# Tuning a nanobody against an SDR family oxidoreductase

The target was an NAD(P)-dependent oxidoreductase of the short-chain dehydrogenase/reductase (SDR) family, from Pseudomonadota.

Target sequence: MRLDGKRALVTGGTAGIGLAIARALAAEGAKVILSGRDLARAEAVAATLPDAEAIAADLSRPGDQVRLIEEVAERWPDLALLVNNAGMQVNLPATGLGDAGLADQMRAEVELNLTAPALLSLGLMPVLARQDEAAVVNITSGLAIVPKRTAPVYCATKAGLRNLTRSLRFRCEDAAPTVRMIDVVMSYVDTAMTAGRSGKKISADAAAADVLSGLRRGRDIVWVGKTRVLRWLDCLLPGLATRILRNS

Starting nanobody: QVQLVESGGGLVQAGDSLTLSCAASGRTFSIFNMGWFRQHPGKEREFVASISHDGESTYYADSVKGRFTISRDDVKNMVYLQMNSLKPEDTAVYYCAAAFIFGNIRLEESFRYWGQGTQVTVSS

Predicted complex (target, then binder):
Amino acid sequence: MRLDGKRALVTGGTAGIGLAIARALAAEGAKVILSGRDLARAEAVAATLPDAEAIAADLSRPGDQVRLIEEVAERWPDLALLVNNAGMQVNLPATGLGDAGLADQMRAEVELNLTAPALLSLGLMPVLARQDEAAVVNITSGLAIVPKRTAPVYCATKAGLRNLTRSLRFRCEDAAPTVRMIDVVMSYVDTAMTAGRSGKKISADAAAADVLSGLRRGRDIVWVGKTRVLRWLDCLLPGLATRILRNS
Amino acid sequence: QVQLVESGGGLVQAGDSLTLSCAASGRTFSIFNMGWFRQHPGKEREFVASISHDGESTYYADSVKGRFTISRDDVKNMVYLQMNSLKPEDTAVYYCAAAFIFGNIRLEESFRYWGQGTQVTVSS
């Protein structure tokens, strides 16, 4: 996919890997739309980028998902790239269930990590399908392949997102052949969200470079950082992969 | 947002044909399922026909099936209702409506945006 002049929406684009992807896209001449919960913060971040605009949405809320689809379709009918990056991770303590509100947090986690990518992809498909080339990038995780014990619903949502991406790819092949569905299997990235966690991390800029390389080359699956090794480790030595990752 | 404007209503005789048109404003037409509803004097509004955003599915009320045809033109942002073999009981105000892409296009409550309506009168 050629990126110069392409309209791109990056959800969760105001921090971490989402911001790194947005910066890398803008550096390639893309016209970037940053989504975040706080409009003022999203506008401030957009002002630091060439050719960027901001839009507010809390994608854990069903009403905001629908409103975002309508607003994006109205304001940017040239949309050619959707990056479903917004996500959250609910952690349980090593034992017990932790503080009150866990059920509500897990519901929001499913909405943000799985339901929102599904509805944005399907709801914006008519816009994407009118472009001569378009893509949907779903940011998944190596935890979709080998989970960890402290984030069971997170791992489930990322596994679901991988399978959703594959199912939507079949639909695009049949009904929207100019639209590619891309699964980005992300590893630990050095961000504020992962600060203080053990294990080796890839920089957000290096992860974004891998994502852009996969976009330019038309890859169906992009393996970022250590997930290149995890892919083969889980295939060949699944017991060892489990032992390494279950307590990560 | 989408704004809807109906046209093509009027007075016709039983057995005649009539085509209703609905012009949709804005850039969002492609993400809406479209429908036609009608309201007889003193009655609640009722479903007539609907068409999916991609044009692949159409639905009709039993009272109009075989006589009415819904279609859409995504280049012109238009929805049409071709009404053949009109009967006096087809006399009503006809409304164009839009439902979001995920809405159930057989249910009135799924339709968020409405036109002002156009009168169709069928004399015997």

The site lay mainly on two helical stretches of the target. One carried Val66, Ile69, Ala73 and the acidic Glu70 and Glu74, with Pro77 in the loop beyond. The other carried Leu119, Leu122, Gly123, Pro126, Val127 and Arg130. Numbering runs sequentially along each chain and follows no antibody scheme.

Nothing here was measured: all structures and outcomes were computed predictions.

## Trial 1: G26R+T28I+F102W

G26R+T28I+F102W was predicted to be strongly damaging relative to the starting design. In the nanobody's CDR1 loop, Gly26 had grazed the target's Glu74, while Thr28 had rested on Ala73 and Glu74. In CDR3, Phe102 had covered the target's Leu119, Leu122 and Gly123. All three replacements added bulk, so crowding was plausible, but the variant could not be placed reliably and no single edit could be blamed.

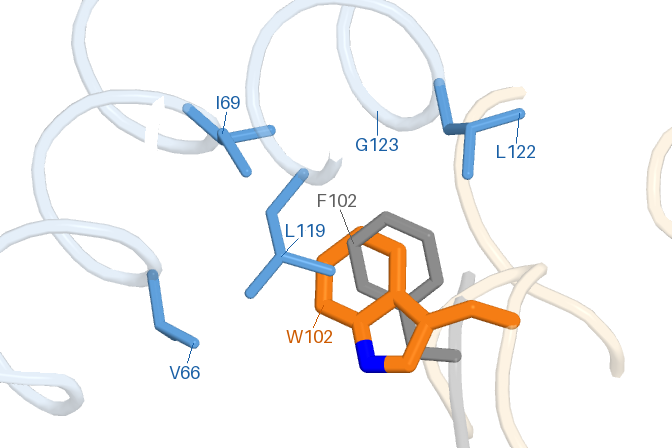
F102W beside target Leu119, Leu122 and Gly123, with the old side chain gray, the new one orange and target residues blue. Throughout, dashed lines are the polar contacts of just the one model drawn; the text counts only contacts that most of the models share.

## Trial 2: F100Y

Adding one hydroxyl through F100Y was predicted to be severely damaging. Phe100 in CDR3 had sat against the target's Val66, Ile69 and Glu70, whereas the tyrosine variant had no dependable docking arrangement. Burying a hydroxyl without a hydrogen-bond partner is costly, which may have mattered on this largely nonpolar patch.

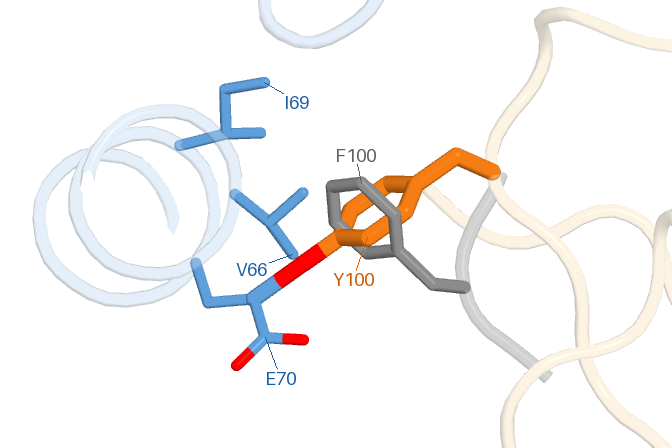
F100Y with target Val66, Ile69 and Glu70.

## Trial 3: Y113D

The CDR3 edit Y113D was predicted to be advantageous and was carried forward in a new running best. Tyr113 had only brushed the target's Glu70, and Asp113 made no lasting contact with the target. The contacts did not explain the gain.

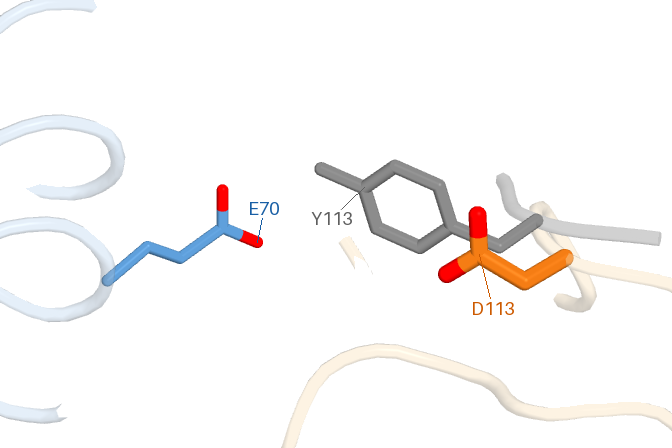
Y113D with target Glu70.

## Trial 4: R27F+F100V+I101L

Together, R27F+F100V+I101L were predicted to be highly damaging. Arg27 in CDR1 had formed backbone-mediated hydrogen bonds with the target's Glu74 and leaned on Glu74 and Pro77. In CDR3, Phe100 had covered the target's Val66 patch, and Ile101 its Gly123 and Pro126. The variant gave no trustworthy complex, perhaps because three contact points changed shape at once.

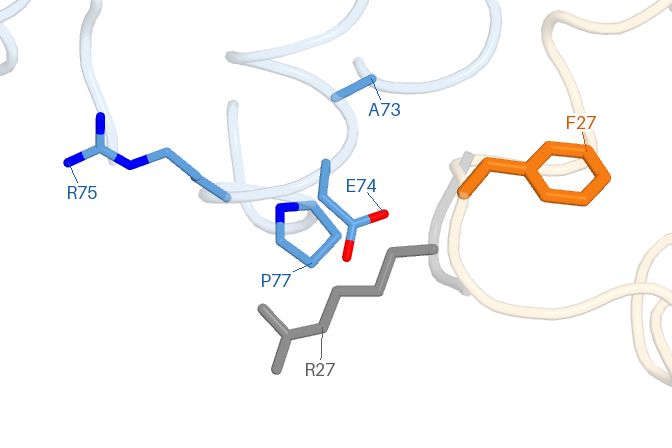
R27F, overlaid on the earlier design's pose, with target Ala73, Glu74, Arg75 and Pro77.

## Trial 5: G26N+R27D+I101Y

G26N+R27D+I101Y was also predicted to be strongly damaging. The nanobody's Gly26 and Arg27 had met the target at Glu74, and its Ile101 at Gly123 and Pro126. Aspartate might have been repelled by Glu74, or tyrosine might have been too large for isoleucine's place. Without a reliable pose, both ideas remained conjecture.

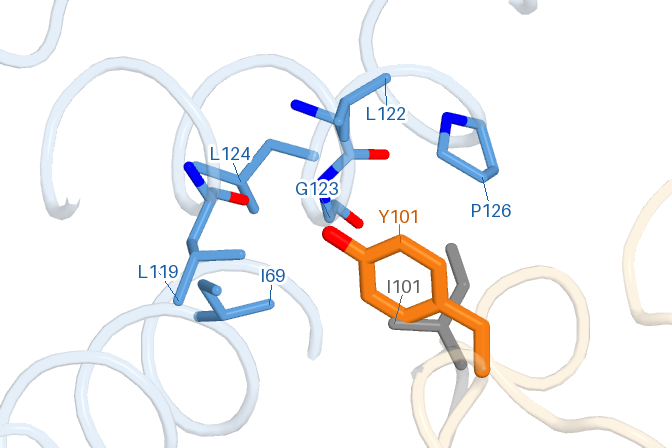
I101Y, overlaid on the earlier design's pose, with target residues including Gly123 and Pro126.

## Trial 6: F32R

On its own, the CDR1 edit F32R was predicted to be severely damaging. Phe32 had lightly touched the target's Glu70, so a positive charge might have seemed a natural match. Yet the arginine variant found no convincing position on the target. A nearby opposite charge was evidently not enough.

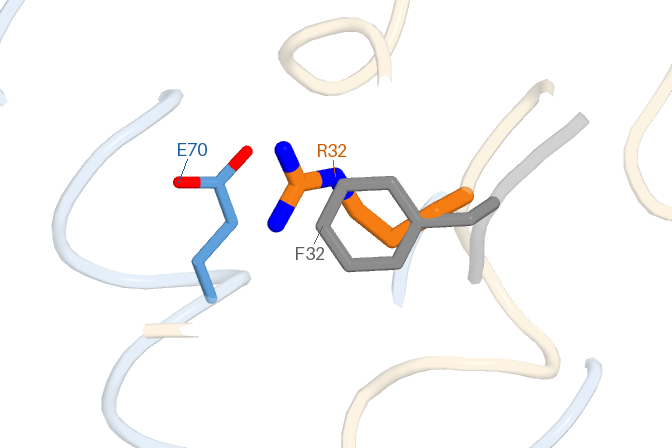
F32R with target Glu70.

## Trial 7: F102L

Shrinking a CDR3 side chain with F102L was predicted to be damaging. Leucine kept phenylalanine's contacts with the target's Leu119 and Leu122 but lost Gly123. Elsewhere, the nanobody's Phe32 settled against target Glu70 without making up the difference. Glycine leaves a shallow hollow on a helix, which a flat ring probably covered better than a shorter, branched chain.

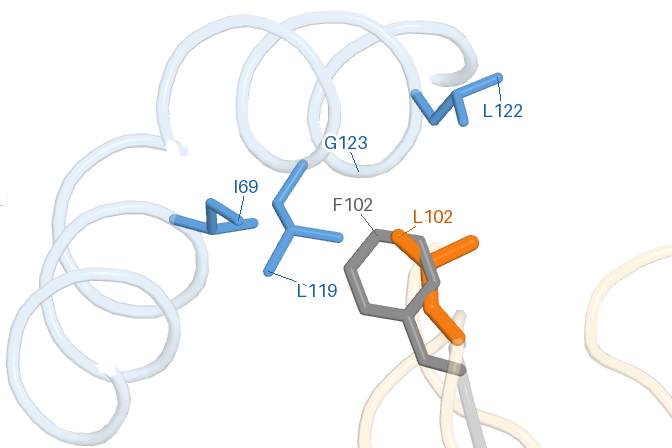
F102L with target Ile69, Leu119, Leu122 and Gly123.

## Trial 8: S30I

S30I was predicted to be strongly advantageous, and it joined Y113D in the running best. Ser30 in CDR1 had scarcely reached the target's Pro126, Val127 and Arg130, whereas isoleucine nestled against all three. Proline, valine and the hydrocarbon stem of arginine all offer nonpolar surface, so the larger, greasier side chain likely filled space that serine had left open.

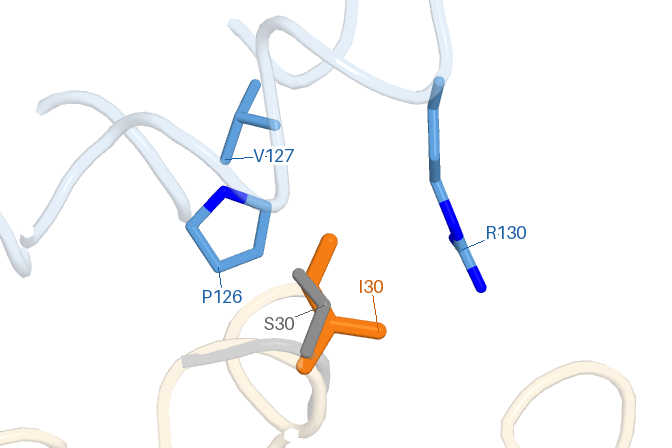
S30I with target Pro126, Val127 and Arg130.

## Trial 9: F32R

With Ile30 now in the nanobody, F32R was predicted to be damaging. Phe32's glancing contact with the target's Glu70 gave way to an arginine with no stable partner on the target, and the nanobody's Ile101 lost contact with target Pro126. The penalty was smaller than in trial 6, possibly because Ile30 helped hold the complex in place.

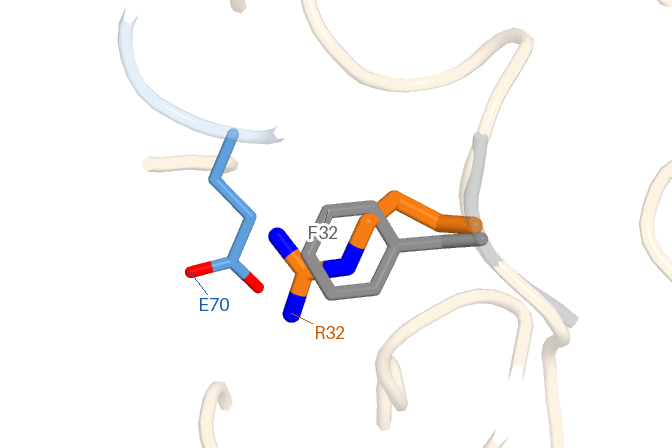
F32R near target Glu70.

## Trial 10: F32R+I101L+F102L

The combination F32R+I101L+F102L was predicted to be highly damaging. The original residues had together spanned the target from Glu70 to the Leu119–Pro126 stretch, but their replacements yielded no credible pose. F32R and F102L had each been unfavorable alone, so their costs may have accumulated. The share due to I101L was unknown.

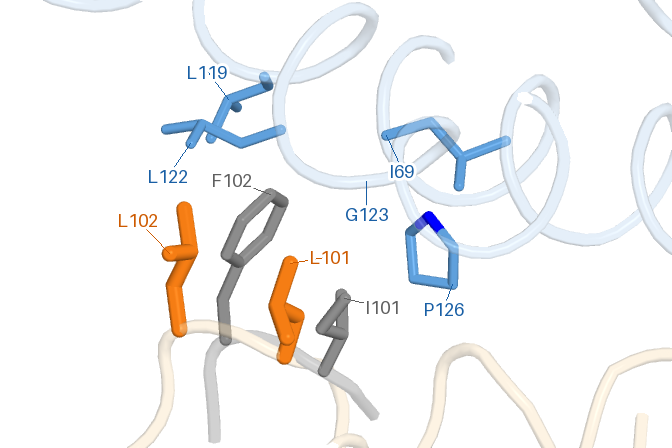
F102L and I101L with target Leu119, Leu122, Gly123 and Pro126.

## Trial 11: R27N+F32R+R112K

R27N+F32R+R112K was predicted to be advantageous, and all three edits entered the running best. In CDR1, Asn27 preserved arginine's hydrogen bonds with the target's Glu74 and its packing against Glu74 and Pro77. Meanwhile, the target's Glu70 changed partners. Its salt bridge had been with Arg112 in CDR3; now Arg32 supplied it, and Lys112 had no persistent target contact.

One reading is that Arg112 had occupied Glu70 in the earlier F32R variants, leaving Arg32 an unpaired charge. However, neither R112K nor R27N was tried alone, so the credit belonged to the set.

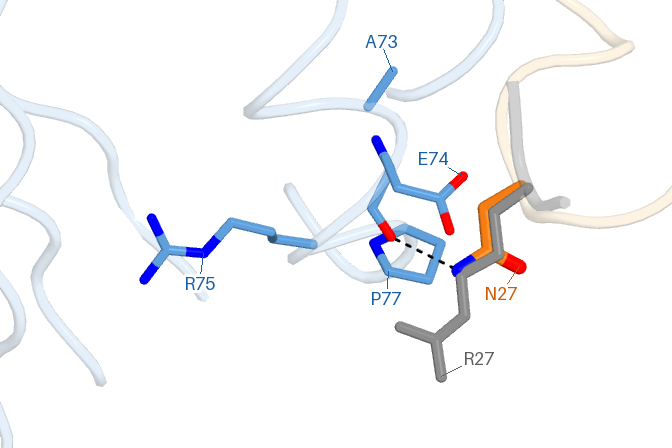
R27N with target Ala73, Glu74, Arg75 and Pro77.

## Trial 12: F100Y

Made on this running best, F100Y was predicted to be damaging. Tyr100 gave up phenylalanine's contacts with the target's Val66 and Ile69 and only skimmed Glu70. The nanobody's Ile101 shifted from target Pro126 to Val66 and Glu70, gaining a backbone hydrogen bond to the latter, while its Arg32 lost the salt bridge. As in trial 2, the patch seemed unable to accommodate the hydroxyl.

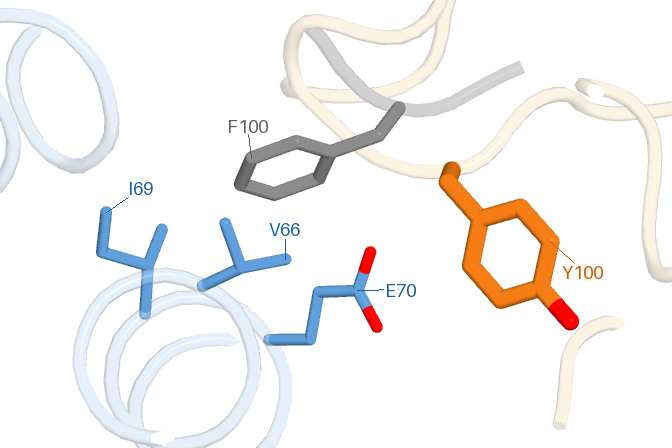
F100Y near target Val66, Ile69 and Glu70.

## Trial 13: N27T

The CDR1 edit N27T was predicted to be strongly damaging. Thr27 still touched the target's Pro77 and hydrogen-bonded to the backbone of Ala73 and Glu74. Unlike asparagine, it neither packed against Glu74 nor bonded to it through its own backbone. The nanobody's Ile31 also lost contact with target Ile69. Threonine branches close to the main chain, unlike arginine or asparagine, and may have distorted the loop.

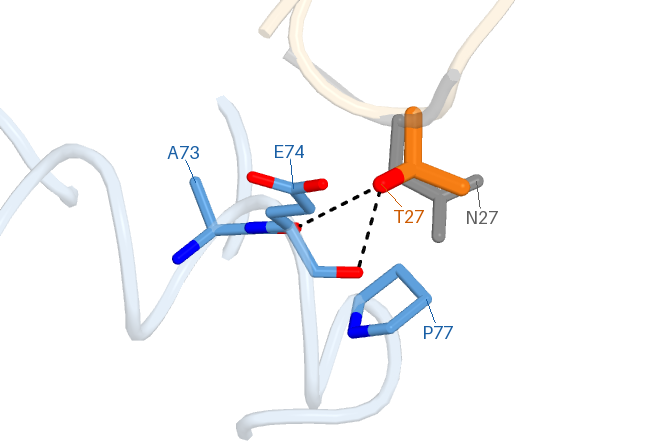
N27T with target Ala73, Glu74 and Pro77.

## Trial 14: F100L

Removing an aromatic ring from CDR3 with F100L was predicted to be damaging. Leu100 no longer reached the target's Val66 or Ile69 and made only marginal contact with Glu70. Its neighbor Ile101 came away from target Pro126. Hydrophobicity alone appeared insufficient here without phenylalanine's size and shape.

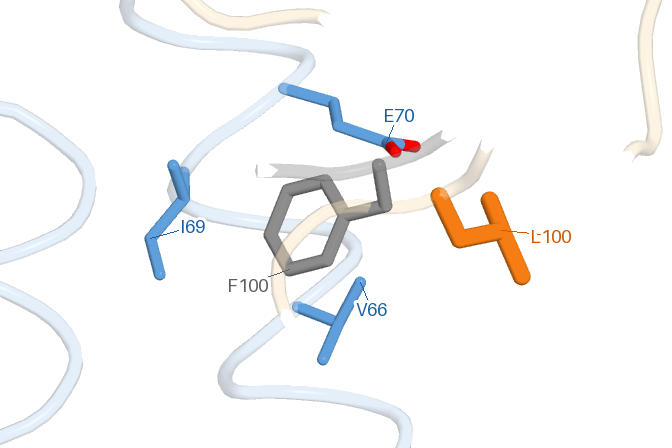
F100L with target Val66, Ile69 and Glu70.

## The best design

The overall best came from trial 11 and carried R27N+S30I+F32R+R112K+Y113D. Compared with the start, these edits were predicted to be strongly advantageous, and the interface was modelled with confidence.

Final nanobody: QVQLVESGGGLVQAGDSLTLSCAASGNTFIIRNMGWFRQHPGKEREFVASISHDGESTYYADSVKGRFTISRDDVKNMVYLQMNSLKPEDTAVYYCAAAFIFGNIRLEESFKDWGQGTQVTVSS

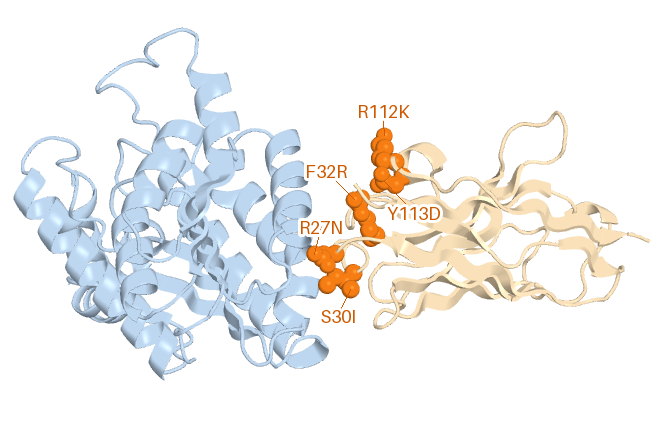
The whole final complex, with the target pale blue, the nanobody pale orange and side chains that differ from the start as orange spheres.

## What this target wants from a binder

The predictions favored a hydrophobic core shared between two nanobody loops. In CDR3, that meant phenylalanine at 100 against the target's Val66, Ile69 and Glu70, and at 102 against Leu119, Leu122 and Gly123. In CDR1, it meant a nonpolar isoleucine at 30 against the target's Pro126, Val127 and Arg130. The nanobody's Thr28, Ile31 and Ile101 added packing, and its framework Asp74 made a backbone hydrogen bond to target Arg130, though none of these four was tested individually.

For the target's acids, the predictions favored asparagine or arginine at nanobody position 27, hydrogen-bonded to Glu74, and a single arginine paired with Glu70. Arg32 served that role only alongside R27N+R112K. Aspartate was preferred to tyrosine at nanobody position 113 for unclear reasons.

The nanobody changes they disfavored were tyrosine or leucine at 100, leucine at 102, threonine at 27, and arginine at 32 without its companion edits.